The target is a DinB family protein from a Flavobacterium species, or possibly one domain of it. The site is a mostly helical surface with adjoining loops, and the binder is a nanobody of 121 residues.

Target sequence: MSQNFLITTSLRNWEEQNKRLLNLVDYLSDEQLKSEIAPTKNTGIYLLGHLAAINYGMIVLFGLAENPQPQLDTIFLFNADKAITHNYKVSNLREVLTQSIKDLGEKLKLLTDLDWLDRHNNISVEEFKTQPHRNKINVLVNRTLHLSYHLGQLSLLKK

Starting nanobody: QVQLQESGGGLVQAGGSLRLSCAASGTDESIEAGGWYRQAPGKEREFVAAIIRRKYTFYADSVKGRFTISRDNAKNTVYLQMNSLKPEDTAVYYCAVADDNFYEGSEFRYWGQGTQVTVSS

Backbone model:
Amino acid sequence: MSQNFLITTSLRNWEEQNKRLLNLVDYLSDEQLKSEIAPTKNTGIYLLGHLAAINYGMIVLFGLAENPQPQLDTIFLFNADKAITHNYKVSNLREVLTQSIKDLGEKLKLLTDLDWLDRHNNISVEEFKTQPHRNKINVLVNRTLHLSYHLGQLSLLKK
Amino acid sequence: QVQLQESGGGLVQAGGSLRLSCAASGTDESIEAGGWYRQAPGKEREFVAAIIRRKYTFYADSVKGRFTISRDNAKNTVYLQMNSLKPEDTAVYYCAVADDNFYEGSEFRYWGQGTQVTVSS
Repeated sequence: MSQNFLITTSLRNWEEQNKRLLNLVDYLSDEQLKSEIAPTKNTGIYLLGHLAAINYGMIVLFGLAENPQPQLDTIFLFNADKAITHNYKVSNLREVLTQSIKDLGEKLKLLTDLDWLDRHNNISVEEFKTQPHRNKINVLVNRTLHLSYHLGQLSLLKK
Repeated sequence: QVQLQESGGGLVQAGGSLRLSCAASGTDESIEAGGWYRQAPGKEREFVAAIIRRKYTFYADSVKGRFTISRDNAKNTVYLQMNSLKPEDTAVYYCAVADDNFYEGSEFRYWGQGTQVTVSS
């Protein structure tokens, strides 16, 4: 159990935004998720894959495991929506997103208070001396902001 | 703010090699991810390669085994070594980078102006 209230609050915020995300995704139909959030913008299914890719990226960034689905980065991160052909159905992406949140959530429980304040896996010890903000809790906060940004975009699919 | 300068493009015969460089300036932040994209005349921009701080590399199927992405963290520079070049590799190559707040795949925050690579048969 974390005794740092900032860490505990940040984790609660991350959990609450994911709860809101999963509730919204459950509410949206397959047809709504196939739709663009606005003309010429990303579809719901692209955003689901994108958020799952980000969740697995955090597991790697925190040094907690290898990325179990690195193809998500190719499809939903480095390529624009519709730029490459893939075989994911909406139901697959609902499951992938849910599993990524669960997997990340379980892995986050392994971090101690000191781990949270330590550098993330992509910054060296030397770089951290001059960039001490690049720790794991900063990543969690920034990814929670990113999640909330896309939650807002996905909410446009309601109608 | 952050400026990216590509270099190393040019004209090369099929089977030849080029090394592209992308130097980032105007920031005190380390690059979290670097990438290369390309756009041939009349085609959409397409993904070529990406690297997340030397730990993970990603390649388009069309370039796997021929191209190698790398980076020099001390110089905030991303490289693309292109070997066994083919006429279909002819394109303008764009460097892209992101800081530690990586968002969506279409949202590399900073893009270079592009460098022309022309592969003659």

All structures and binding effects here are computed, and none has been tested by experiment. Residues are numbered sequentially along each chain, not by an antibody scheme. Each design mutates the template, the best nanobody so far.

At the start, the nanobody's F47, A50, I52, F58, F102 and F108 gather around target F78. Its E32 and R53 meet target N122, while the CDR3 loop reaches target R134, N142, R143 and H146.

The first design combines S30A and Y103S. In CDR1, S30 grazes target E127, Q131 and R134; in CDR3, Y103 rests against target H146 and hydrogen-bonds to it through the backbone. With these mutations, the complex is predicted to be about as stable as before. A30 contacts E127 and makes a backbone hydrogen bond to R134, while S103 has no lasting contact, so a gain may offset a loss. The template is unchanged.

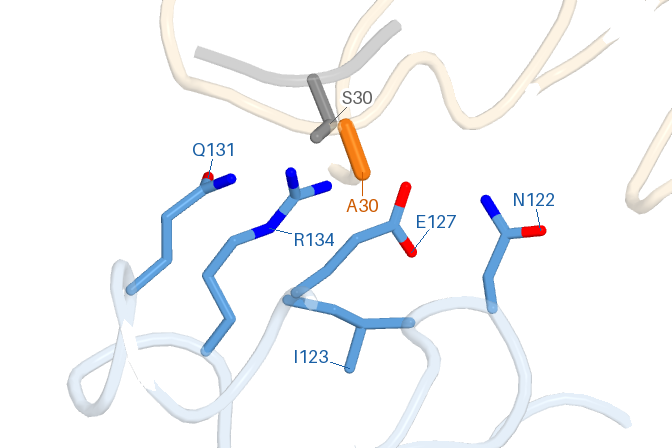
S30A, with the old side chain in gray, the new in orange, and target residues including E127, Q131 and R134 in blue. Only one of the repeated predictions is pictured each time, with dashes for its possible hydrogen bonds; the text goes by what most predictions agree on, which may be fewer bonds.

Next comes R53L, replacing a CDR2 arginine that leans on target N122. The predicted outcome for binding is an improvement. Leucine keeps that contact and adds target V60, L61 and N121, while the neighboring R54 gains a hydrogen bond to the target's N122 backbone. A nonpolar side chain probably suits the valine and leucine better than a charged one does. This design becomes the template.

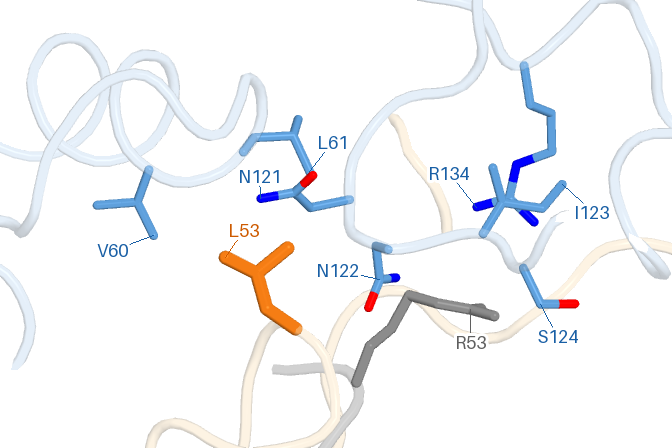
R53L beside target V60, L61, N121 and N122.

F58P replaces a CDR2 ring that spans target P70, D73 and F78. Modeled binding after this mutation is weaker. Proline reaches only F78, and nearby the nanobody's R54 loses its bonds to target N122 and E127. Proline covers less surface and lacks a backbone NH, so it may also distort the strand. F58 stays.

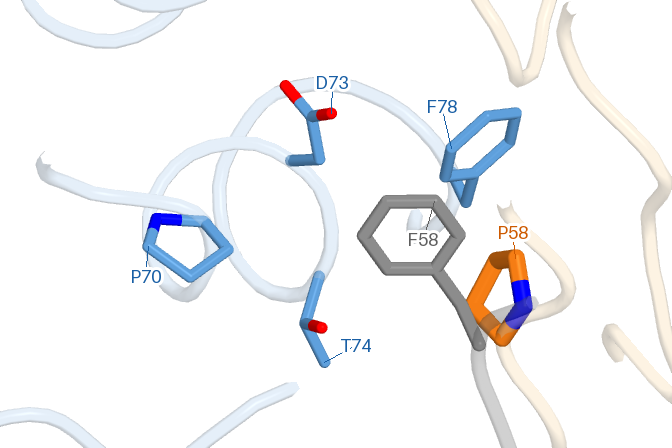
F58P with target P70, D73, T74 and F78.

N101W and G105I both alter CDR3, where N101 skims target N142 and the G105 backbone hydrogen-bonds to target H50. If the nanobody acquires both, the complex is expected to be less stable. Tryptophan still only skims N142, I105 bonds backbone to backbone with target L77 instead, and the nanobody's F108 leaves target F78. The rearrangement may cost more than it gains, but neither mutation can be blamed alone. Both are dropped.

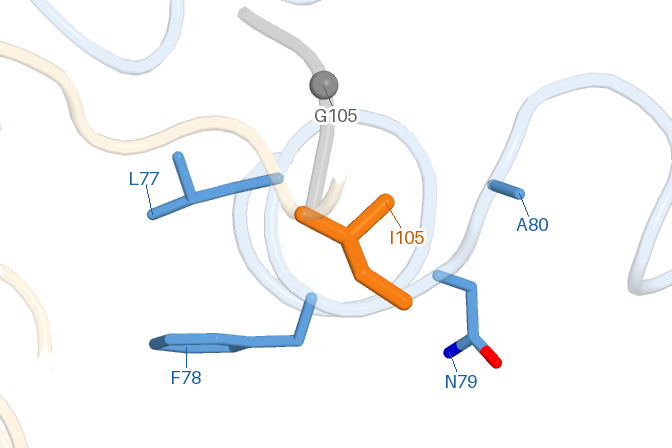
G105I near target L77, F78, N79 and A80, with the old binder laid onto the new pose.

Another design pairs N101G with E104D, removing the asparagine near target N142 and shortening a glutamate that touches and hydrogen-bonds to target Y149. The computed outcome is essentially no change. G101 has no steady partner and D104 only brushes target H146, but the nanobody's F102 gains contact with target F78, which may compensate. The template remains.

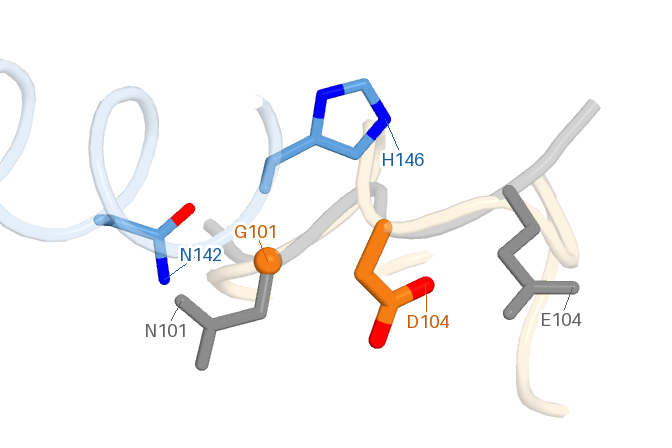
E104D and N101G with target N142 and H146, the old binder overlaid on the new pose.

Y56M and E107L change a CDR2 tyrosine lying against target V60 and a CDR3 glutamate with no stable contact. Predicted binding afterward is weaker. L107 meets target L77 and F78 and adds a backbone hydrogen bond, yet M56 only grazes target V60 and N67. Losing the broad ring at 56 may outweigh those gains, though the pair does not isolate it. Neither is kept.

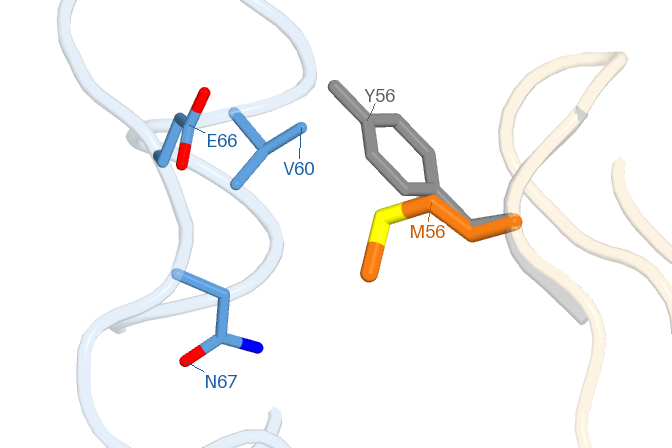
Y56M near target V60, E66 and N67.

S106F replaces a CDR3 serine that hydrogen-bonds to the backbone of target L77 and touches target F78 and N79. With this mutation, the modeled complex is about as stable as before. Phenylalanine gives up the hydrogen bonding and lies against target H50, L77 and F78, plausibly an even trade of polar bonds for buried surface. The template keeps serine.

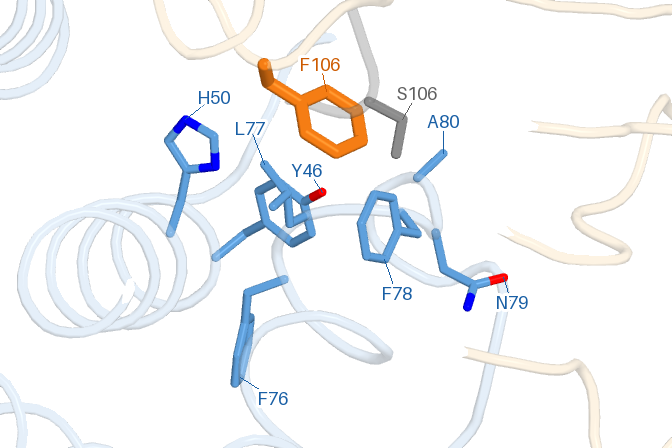
S106F among target H50, L77, F78 and N79, with the old binder superimposed on the new pose.

Earlier in CDR3, the next mutations are D100E and N101D. D100 forms a salt bridge with target R134 and a hydrogen bond with target H120, while N101 lightly contacts target N142. The predicted result is little change. Both new residues make only glancing contacts, but the nanobody shifts, bringing its F102 onto target F78 and its Y103 onto target G57 and L77. That packing may make up for the lost bonds. The pair is not adopted.

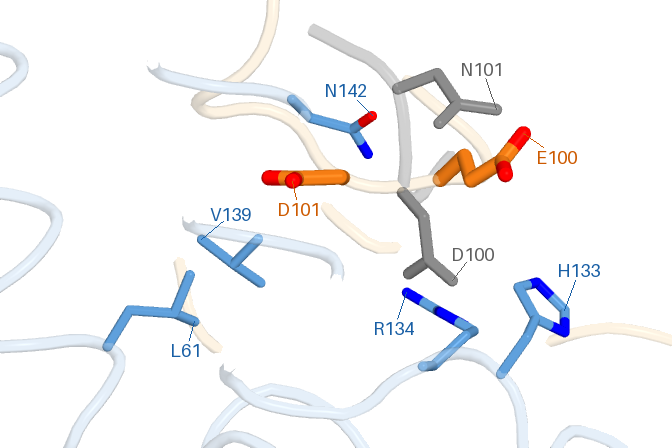
D100E and N101D with target L61, R134, V139 and N142, the old binder laid onto the new pose.

R54G removes a CDR2 side chain that hydrogen-bonds to the target's N122 backbone and pairs with target E127. Computed binding is about the same. Glycine holds no contact, but the nanobody's S30 backbone picks up E127 and its Y103 meets target I54 and L77. The arginine's bonds seem replaceable, although the template retains it.

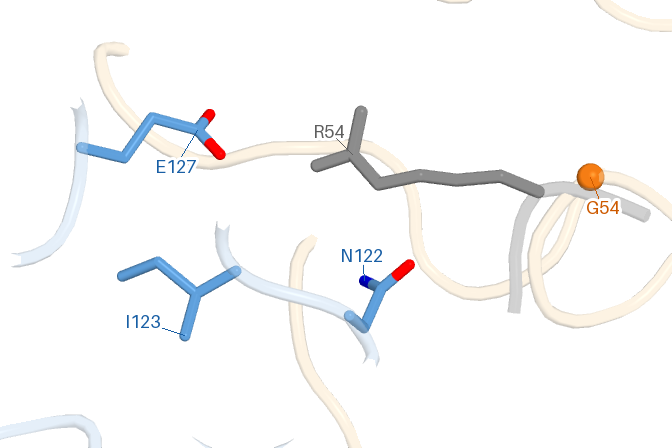
R54G beside target N122, I123 and E127.

Y103L and G105L put leucines in CDR3, where Y103 contacts target H146 and the G105 backbone bonds to target H50. Once the nanobody carries both, the complex is predicted to be more stable. The pose shifts: L103 lies against target R143 and H146 and takes over the backbone bond to H50, which the nanobody's E104 now reaches too. L105 covers target F78, N79 and A80. Some contact with target N122 and V60 is lost, but the closer CDR3 fit likely outweighs it. Both mutations enter the template and share the credit.

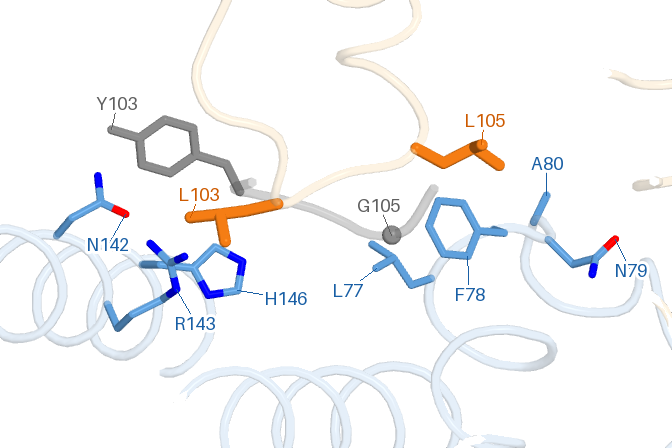
Y103L and G105L with target F78, N79, A80, R143 and H146.

Back in CDR2, L53I and F58I replace a leucine now touching target N122 and a ring against target D73 and F78. The expected outcome is no real change. I58 keeps the same partners, suggesting that a branched hydrophobe can serve here. I53 adds target V60, L61 and N121, and the contacts do not explain why that brings no benefit. The template stands.

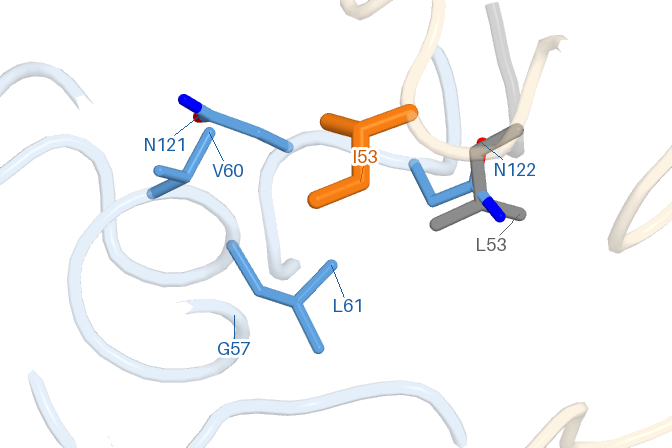
L53I near target V60, L61, N121 and N122, with the old binder overlaid on the new pose.

E104W and L105F replace the glutamate that hydrogen-bonds to target H50, H146 and H150 and the leucine covering target F78 through A80. Binding after these mutations is predicted to be weaker. In a shifted pose, W104 lies against target N142, F105 finds no steady partner, and the nanobody's L103 loses H50 and H146. Tryptophan cannot accept hydrogen bonds as a carboxylate does, a likely cause, though the ring at 105 may contribute. Both are discarded.

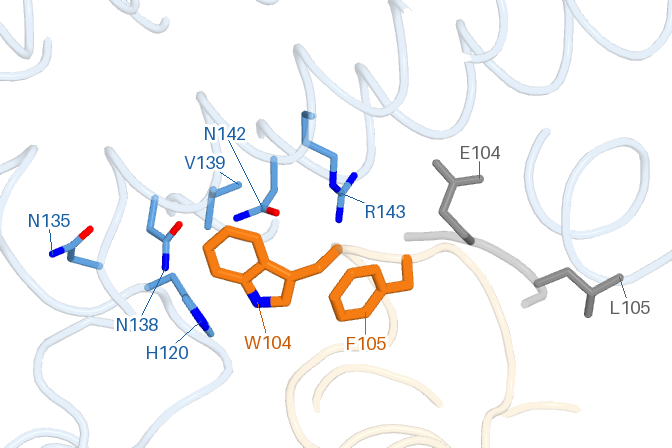
E104W and L105F with target V139, N142 and R143, the old binder superimposed on the new pose.

Y56F comes with L105I. Y56 touches target V60, L61 and N122 and hydrogen-bonds to target N121 and the V60 backbone; L105 sits on target F78, N79 and A80. With both mutations, the complex is expected to be more stable. F56 nestles against V60, L61, N121 and N122, bonding to N122 through its backbone, while I105 keeps leucine's partners and the nanobody's L53 moves to target R134. Removing the hydroxyl may let the ring seat better, but its effect is not separated from that of L105I. The pair joins the template.

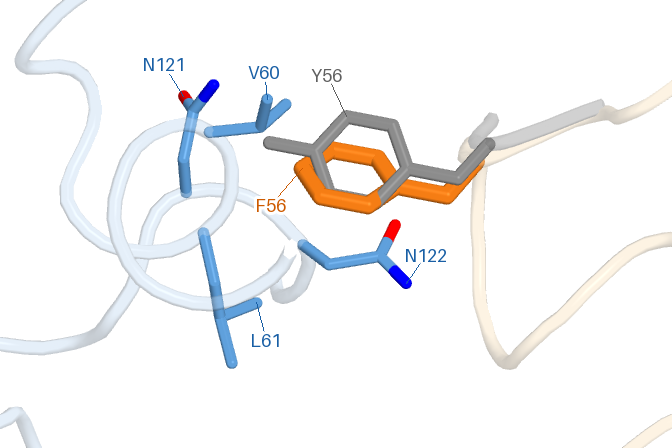
Y56F among target V60, L61, N121 and N122.

The following design makes K55R and F58Y in CDR2. K55 lies along target N121 and hydrogen-bonds to its backbone, while its own backbone bonds to target N122; F58 touches target D73 and F78. The predicted outcome is a steep decline. Y58 adds a hydrogen bond to D73, but R55 has no lasting contact, the pose shifts, and the nanobody's I52 loses its backbone bond to N122. Disruption at that target loop seems the likelier cause. Neither mutation is kept.

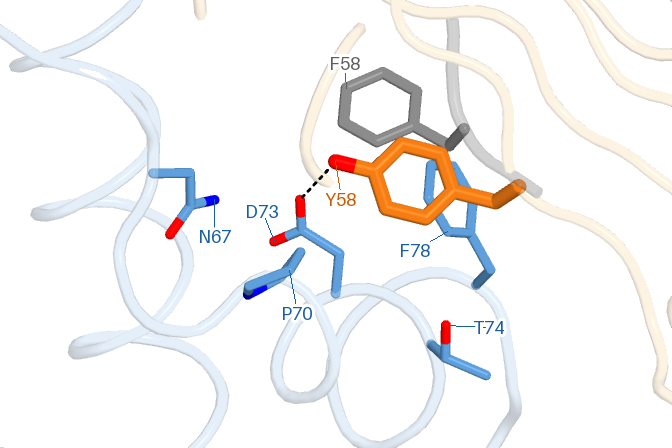
F58Y with target P70, D73 and F78.

K55R is then made alone, replacing the same lysine at target N121 and N122. Modeled binding is far weaker. Arginine again fails to engage, the nanobody's I52 loses its bond to N122, and its F56 leaves target L61. This mutation therefore suffices for a large predicted loss despite preserving charge, perhaps because arginine's broad tip cannot fit where lysine does. K55 stays.

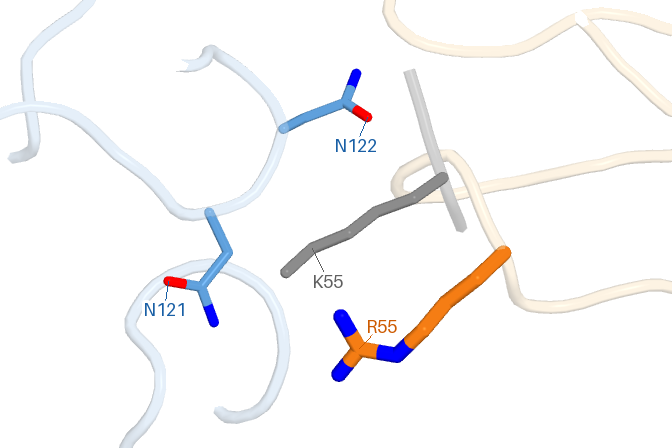
K55R beside target N121 and N122.

F58Y returns with F102G. F58 meets target D73 and F78, while F102 in CDR3 covers target L77 and F78. If the nanobody takes both, the complex is predicted to be much less stable. Y58 keeps its partners and hydrogen-bonds to D73, but G102 merely brushes target R143. The pose shifts, and CDR2 loses bonds to target N121 and N122. The missing ring at 102 is a plausible cause, though F58Y is never tried alone. The template is unchanged.

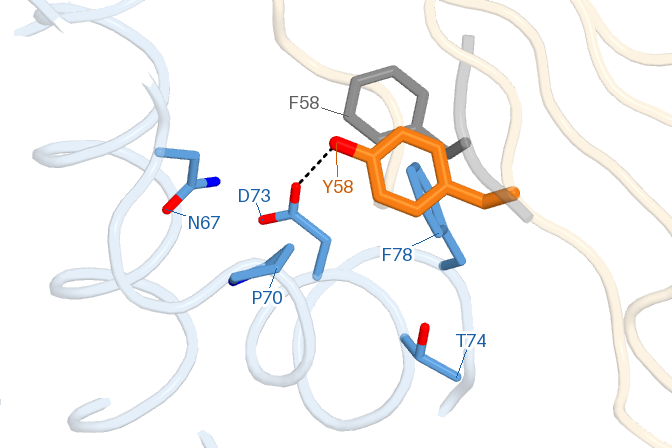
F58Y near target D73, T74 and F78.

F56V and L103I alter the ring against target V60, L61, N121 and N122 and the leucine at target H50, R143 and H146. The computed outcome is a large decline. I103 reproduces leucine's contacts, whereas V56 holds none, and the nanobody's I52 and K55 lose hydrogen bonds to the target loop. This points to valine being too short to fill the ring's place. Both mutations are dropped.

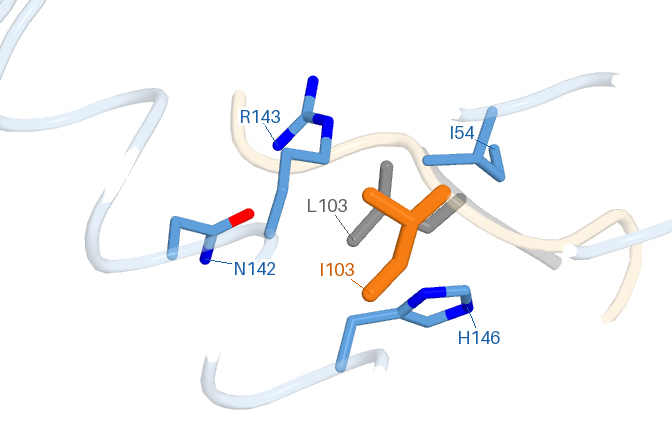
L103I with target I54, N142, R143 and H146.

L53Q and F56L replace the leucine on target R134 and that same CDR2 ring. Predicted binding after the pair is much weaker. Q53 touches target L61 and hydrogen-bonds to target N122, but L56 retains only target V60. Position 56 probably needs an aromatic face, since methionine, valine and leucine all appear in poorer designs, though always beside a second mutation. This pair is also left behind.

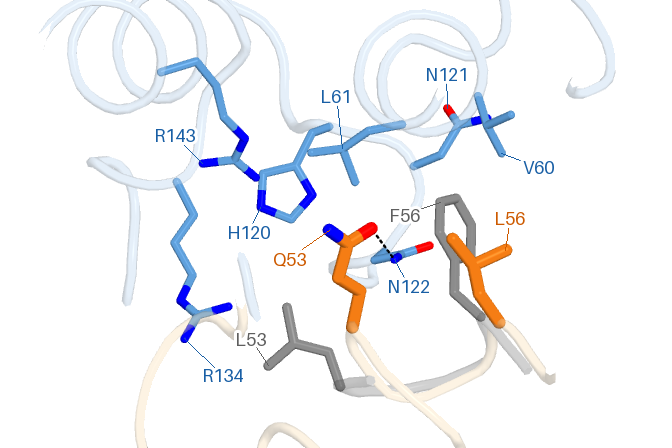
F56L and L53Q among target V60, L61, N121, N122 and R134.

The best design overall carries R53L, Y56F, Y103L and G105I, the last reached by way of leucine. It is predicted to bind far better than the start, with a confidently modeled interface.

Final nanobody: QVQLQESGGGLVQAGGSLRLSCAASGTDESIEAGGWYRQAPGKEREFVAAIILRKFTFYADSVKGRFTISRDNAKNTVYLQMNSLKPEDTAVYYCAVADDNFLEISEFRYWGQGTQVTVSS

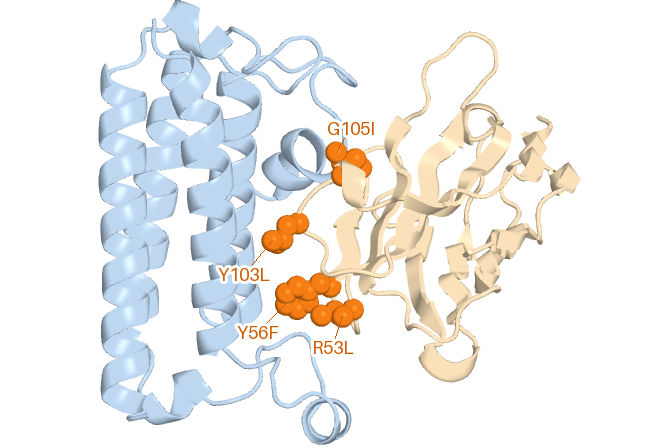
The final complex, with the target in pale blue, the binder in pale orange, and side chains that differ from the start as orange spheres.

For this target, the predictions favor a hydrophobic enclosure around its F78, built from binder F47, A50, I52, F58, F102 and I105, with binder Y37 hydrogen-bonding to the F78 backbone. Where target V60 and L61 adjoin N121 and N122, they favor a phenylalanine at binder position 56 and a lysine at 55, with leucine or isoleucine nearby at 53. At target H50, H146 and H150, they favor a binder glutamate at 104 between aliphatic residues at 103 and 105. Context matters there, since isoleucine at 105 also appears in a poorer design alongside N101W.

The clearest things to avoid in the binder are arginine at 55 and proline at 58, each predicted to weaken binding on its own. Paired mutations also argue against removing the rings at 56 and 102, or placing large aromatics at 104 and 105 together.